Researcher: The target is ribosome-binding factor A from Eubacteriales, a protein that helps the small ribosomal subunit mature.

Its sequence is: MDKRRLYRVQSEIQRIISELLIEGLKDPRIDQMTSVSKVELSNDTSVATIYFSIYGSQKTKEDTLSALENAKGYIRSRLAKVLEIRQVPELRFKIDESVEYSIEIQKILNKLNLESEEKSNEEQKEDEE

The starting antibody Fv is: VH: QVQLVQSGAEVKKPGASVKVSCKASGYNVTRSFINWMRQAPGQGLEWMGWIFMDSGKTTYADKFQGRVTFTLDTSISTAYMELSRLRSDDTAVYYCARIPFSRDYLDYWGQGTLVTVSS VL: DVVMTQSPLSLPVTLGQPASISCRSSQSLLDSNGNRYLHWYLQKPGQSPQLLIYLVSKRFSGVPDRFSGSGSGTDFTLKISRVEAEDVGVYYCMQSFQEPDTFGQGTKLEIK

Predicted complex (target, then binder):
């Protein structure tokens, strides 16, 4: 697969799961500050690994990950509806194990700014084919 | 209307570097790949690589690996191509062109930037 | 790398007559979704290239219907049903199936 097509699908998966984290997943075990830090898609698009940034204790991380695992079928079904690819990838969830806590806070602050910008970017997105 | 506007012509000496800008407008710039091509006088088109405007991820054609760098400035919707250690056979018109997020082909091109490398 | 081979490299054509340009890829450009990543561009004298045909046969917005594309296997053809003066320039096929993106050598169309 062309790397541009690969990064396109990765970007869409990240956007869809990020939207679900904001308003589509109801499980209270999911920490509200959870975000997607990156998506890695295999070259044949059969597997997508989703890395989550989860705030808090090890128990909060484990509880959030467990809740995401329980919602995997719903998440995969939502991806199937939006992505127009022949094979919806198998989802694998991991916690981003960054050792630099201040960098994680910086990423969250940048994502809050990005959420403000998403309203503007959604208007710009409609200008694409 | 989608538009890609490039910086003006450059004259450089061998061994120098050049940085060409490509300002994109008329669409959601972050949802596109900006590709760079060059065309030596009287020759065909040569693909140099791309930058994904969403993430800043890059790919470089092997011929240019180690000499070319693509960067972006999202605040002004601008991609840059920097080519270092210039030599006379780098004399060419350099083009940026867009692959939009929803497509897999170059649809809109910049006007081109002539880079002349001479002693 | 995928090699794209065009023929002819020079194509003098009488105004109003048809023209045909051939492009051959060194390997299949077909993905698992049934798309073939072969595109045609025209570079008019003194201008940057412009997209004519994408995915073998689809005309880009604003391209006159006298331009058409077709393909079978690794052989692709651009046809102009009636050549006009504004069609003068160099035609390139390009593949975007596998990196690096590669172009054919170009076909210079000119009015004789």

Where is the site?

Modeller: Mainly on an arginine-rich helix near the target's N terminus, around R4, R5, Y7, R8, S11 and E12. Antibody residues carry VH or VL, target residues have no prefix, and numbering is sequential along each chain. All structures are computed, and every effect on binding is a judgement from the predicted interface, not a measurement.

Researcher: What do VH N28->D in CDR-H1 and VH F101->Y in CDR-H3 do?

Modeller: Predicted affinity is about unchanged, so the starting design remains the current lead. VH position 28 has no lasting contact either way. The tyrosine keeps the phenylalanine's backbone hydrogen bond to R8 and its packing against R8 and E12, trading contact with S11 for a hydrogen bond to E12.

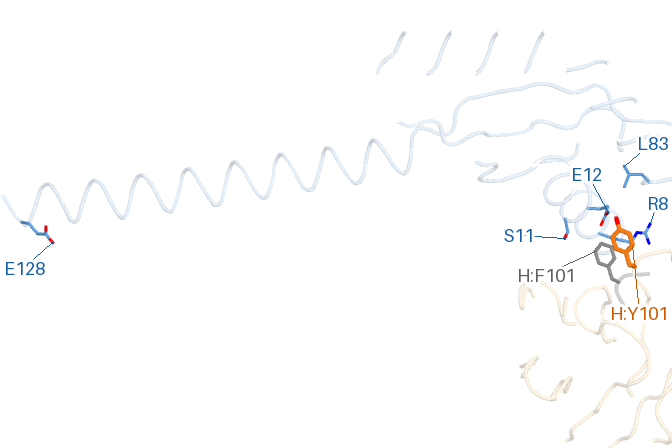
VH F101->Y near R8, S11 and E12, with the old side chain gray, the new one orange and target residues blue. The close-ups each come from a single predicted structure, whose polar contacts are dashed; the discussion ignores those that don't recur across predictions.

Researcher: And VH S32->N in CDR-H1 with VH F101->K?

Modeller: This variant is predicted to bind more weakly, and its placement is uncertain. VH S32 has no stable contact to lose, while lysine replaces a ring lying against R8 with a like charge. Repulsion is plausible, but the two mutations are not separated.

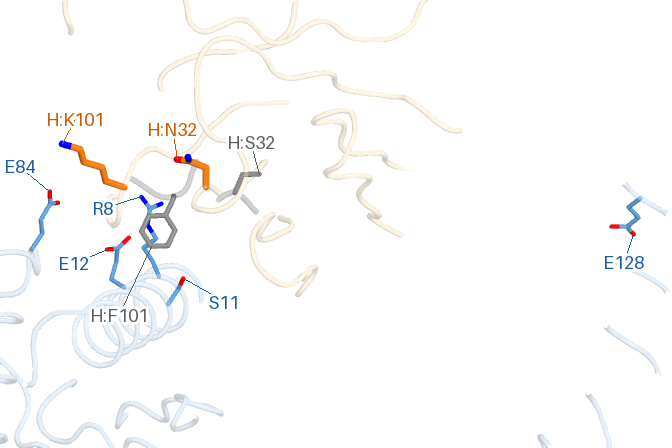
VH F101->K and VH S32->N, shown with R8, S11 and E12.

Researcher: What about VH D54->E in CDR-H2 with VL D101->Y in CDR-L3?

Modeller: Predicted affinity increases, and both mutations enter the current lead. VL D101 forms a salt bridge with R4, whereas the tyrosine hydrogen-bonds to R4 and D2 and rests against D2. Neither acid at VH position 54 makes a consistent contact.

Elsewhere, VH N35 loses its hydrogen bond to R4, but VH D104 gains a salt bridge to it, and VH S102 and VH R103 gain backbone hydrogen bonds to R8 and R4, respectively. Closer engagement of CDR-H3 may explain the gain, which belongs to the pair.

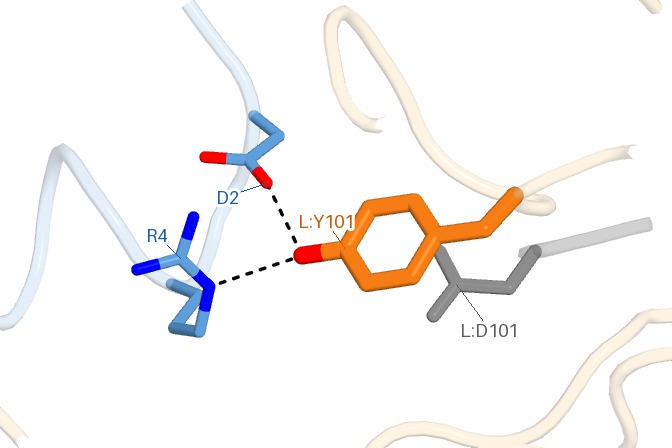
VL D101->Y beside D2 and R4.

Researcher: How do VL S32->P and VL N33->Y in CDR-L1 fare?

Modeller: Predicted affinity decreases sharply. In the current lead, VL S32 only grazes R86, but VL N33 hydrogen-bonds to the backbone of E84 and R86 and lies against I85 and R86. The variant has no reliable placement. Proline may distort the loop, or tyrosine may be too bulky.

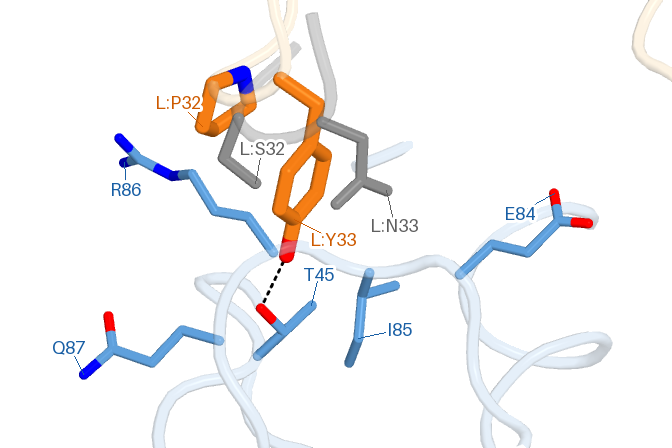
VL S32->P and VL N33->Y near E84, I85 and R86.

Researcher: What happens with VH W50->E in CDR-H2?

Modeller: The antibody is predicted to bind far more weakly. The tryptophan lies against K3 and R4, and with glutamate no dependable arrangement emerges. An acid might seem suited to those basic neighbours, but they probably favor a broad aromatic face for their long side chains.

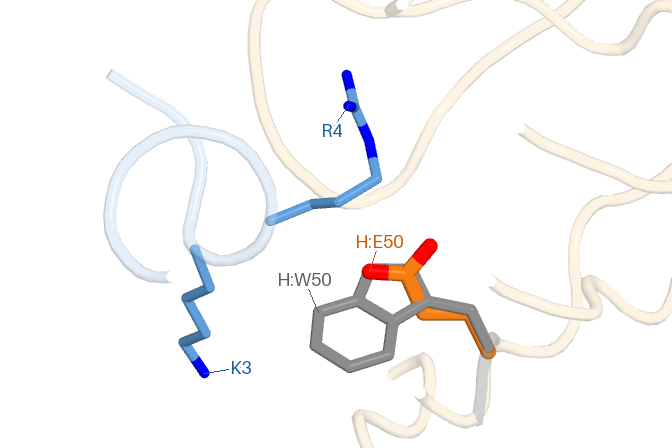
VH W50->E laid onto the earlier design's pose, beside K3 and R4.

Researcher: And VH D104->T in CDR-H3 with VL N33->G?

Modeller: There is a large decrease in predicted affinity. Threonine removes the charge that pairs VH D104 with R4 and R8, and glycine removes the side chain reaching toward E84 and R86. Either loss could matter, and the new contacts are too uncertain to describe.

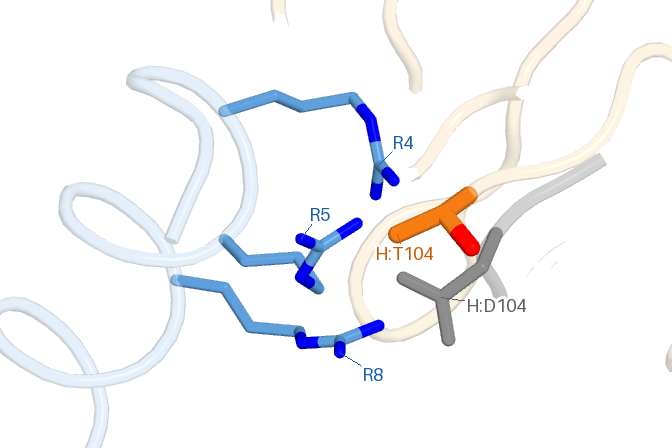
VH D104->T laid onto the earlier design's pose, with R4, R5 and R8.

Researcher: What does VH K57->P in CDR-H2 do?

Modeller: It is predicted to bind more tightly and becomes the current lead. Proline sits against Y7, as lysine does. VH W50 now also meets Y7, and VH E54 hydrogen-bonds to S11, although VH S102 loses its bond to R8 and VH D104 its packing against R5. Proline may hold the loop in a helpful shape, and shedding a positive charge may suit this basic helix.

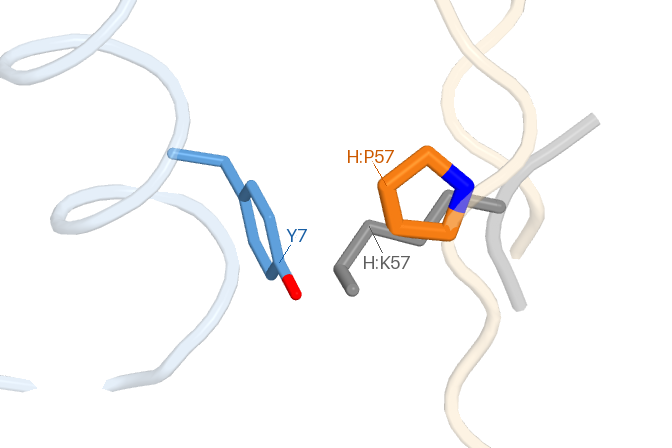
VH K57->P beside Y7.

Researcher: And VH P57->Y at the same position?

Modeller: Predicted affinity falls steeply. The tyrosine finds no steady partner, and the contacts of VH W50 with Y7 and VH E54 with S11 disappear, along with a salt bridge from VH D104 to R5. A new hydrogen bond from VH S55 to Y7 and contacts from VL N33 to I85 and R86 do not compensate. A compact, rigid residue seems to fit better.

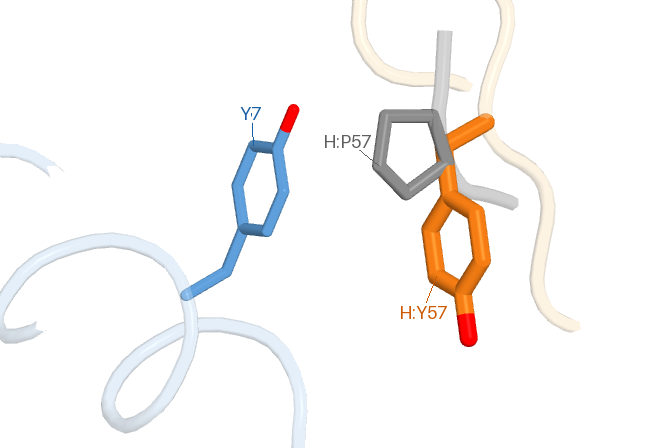
VH P57->Y, shown with Y7.

Researcher: What about VH F101->L with VH D104->W?

Modeller: Much weaker binding is predicted, with no trustworthy pose. Leucine replaces the ring spanning R8, S11 and E12, and tryptophan replaces an acid that now forms salt bridges with R4, R5 and R8. This pair alone cannot show which matters more.

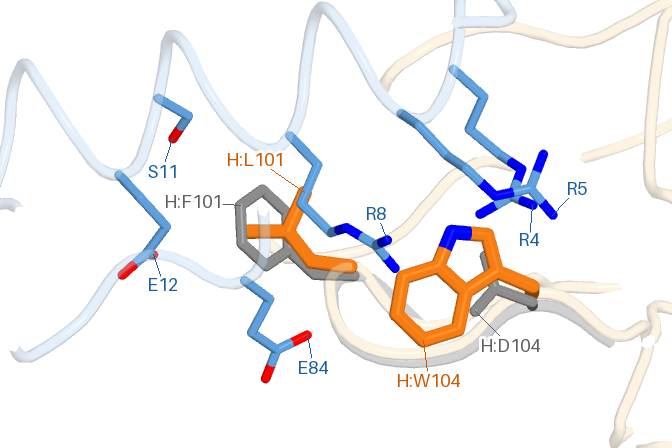
VH F101->L and VH D104->W laid onto the earlier design's pose, with R4, R5, R8, S11 and E12.

Researcher: And VH D104->W alone?

Modeller: Predicted affinity again decreases greatly, and the placement is unresolved. This mutation is enough for a large loss, probably because a bulky neutral ring cannot balance the clustered arginines. The effect of VH F101->L alone remains unknown.

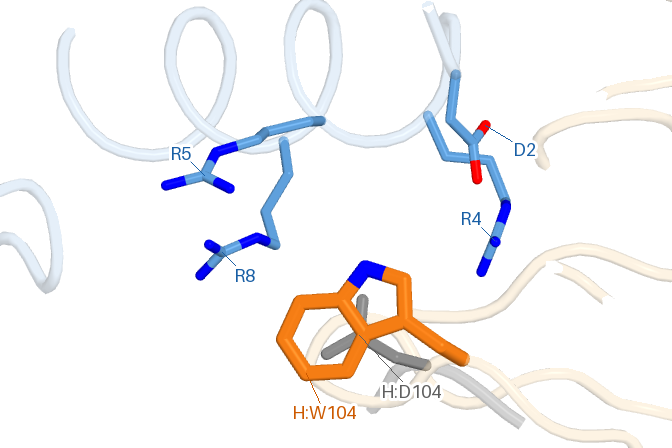
VH D104->W, shown with D2, R4, R5 and R8.

Researcher: How do VL Y37->V in CDR-L1 and VL S96->T in CDR-L3 fare?

Modeller: Together they increase predicted affinity, and both join the current lead. VL Y37 packs against R5, which the smaller valine hardly reaches, and the backbone hydrogen bond at VL position 96 moves from R5 to R4. These contacts do not clearly explain the gain, and neither mutation can be credited alone.

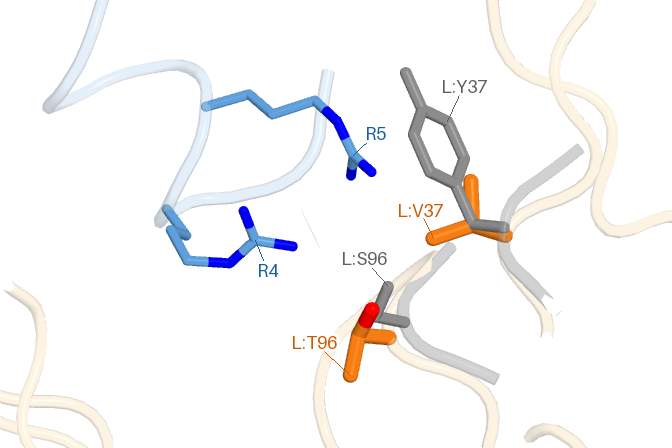
VL Y37->V and VL S96->T near R4 and R5.

Researcher: What does VL N33->S do?

Modeller: Predicted binding holds level, so the current lead stays. By now VL N33 only brushes E84, and serine only brushes R86, while VH D104 loses some packing against R4. This CDR-L1 position appears peripheral in the present pose.

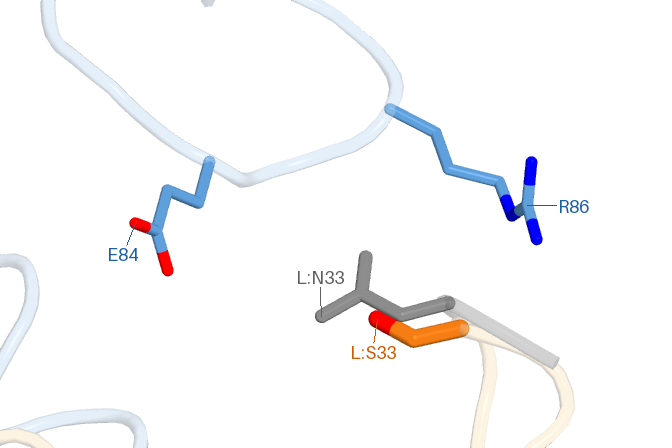
VL N33->S near E84 and R86.

Researcher: And VL F97->T in CDR-L3?

Modeller: It is predicted to bind about as tightly and is not carried forward. Both residues hydrogen-bond to R5 through their backbone, which probably makes the ring dispensable. VL T96 adds a backbone bond to R5 without evident benefit.

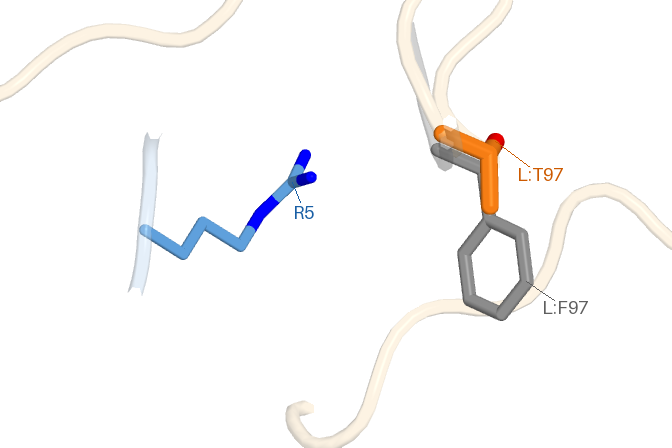
VL F97->T beside R5.

Researcher: What about VH F52->L in CDR-H2 with VH R103->N in CDR-H3?

Modeller: Predicted affinity decreases. Leucine keeps the phenylalanine's contact with Y7 but not with S11. The backbone hydrogen bonds from VH R103 to R4 and R8 fade to glancing contact with asparagine. VH F101 also loses E12, and VH R31 comes near the like-charged R15. The helix may sit less snugly, through either mutation or both.

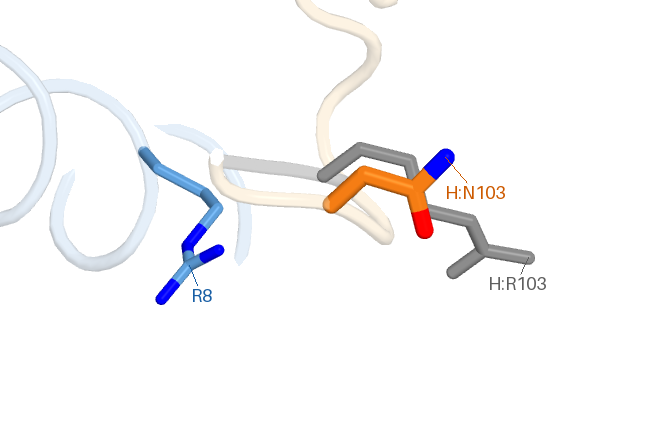
VH R103->N near R8.

Researcher: Which design is best overall?

Modeller: The one carrying VH D54->E, VH K57->P, VL Y37->V, VL S96->T and VL D101->Y. It is predicted to bind far more tightly than the start, with moderate confidence in the modelled interface.

Its sequence is: VH: QVQLVQSGAEVKKPGASVKVSCKASGYNVTRSFINWMRQAPGQGLEWMGWIFMESGPTTYADKFQGRVTFTLDTSISTAYMELSRLRSDDTAVYYCARIPFSRDYLDYWGQGTLVTVSS VL: DVVMTQSPLSLPVTLGQPASISCRSSQSLLDSNGNRVLHWYLQKPGQSPQLLIYLVSKRFSGVPDRFSGSGSGTDFTLKISRVEAEDVGVYYCMQTFQEPYTFGQGTKLEIK

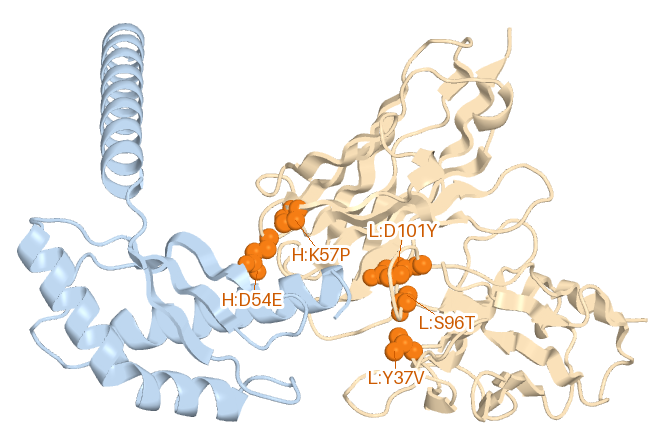
The whole final complex, with the target pale blue, the antibody pale orange and side chains that differ from the start as orange spheres.

Researcher: What does this target want from a binder?

Modeller: The predictions favor a small acid at VH position 104 to pair with R4, R5 and R8, with aromatic surfaces along the helix. VH W50 covers K3, R4 and Y7, VH F33 and VH F52 also meet Y7, and phenylalanine or tyrosine at VH position 101 lies against R8 and E12.

They also favor proline at VH position 57 and, as pairs, VH E54 with VL Y101, hydrogen-bonding to S11 and R4 respectively, and VL V37 with VL T96. The backbone bonds from VH R103 appear worth preserving, while VL position 97 tolerates threonine and VL position 33 serine.

They argue against glutamate at VH position 50, tyrosine at VH position 57 and losing the acid at VH position 104. Less certainly, since these come from paired mutations, they disfavor lysine at VH position 101 and proline with tyrosine at VL positions 32 and 33. Even on this basic helix, an added negative charge appears to be no substitute for aromatic packing.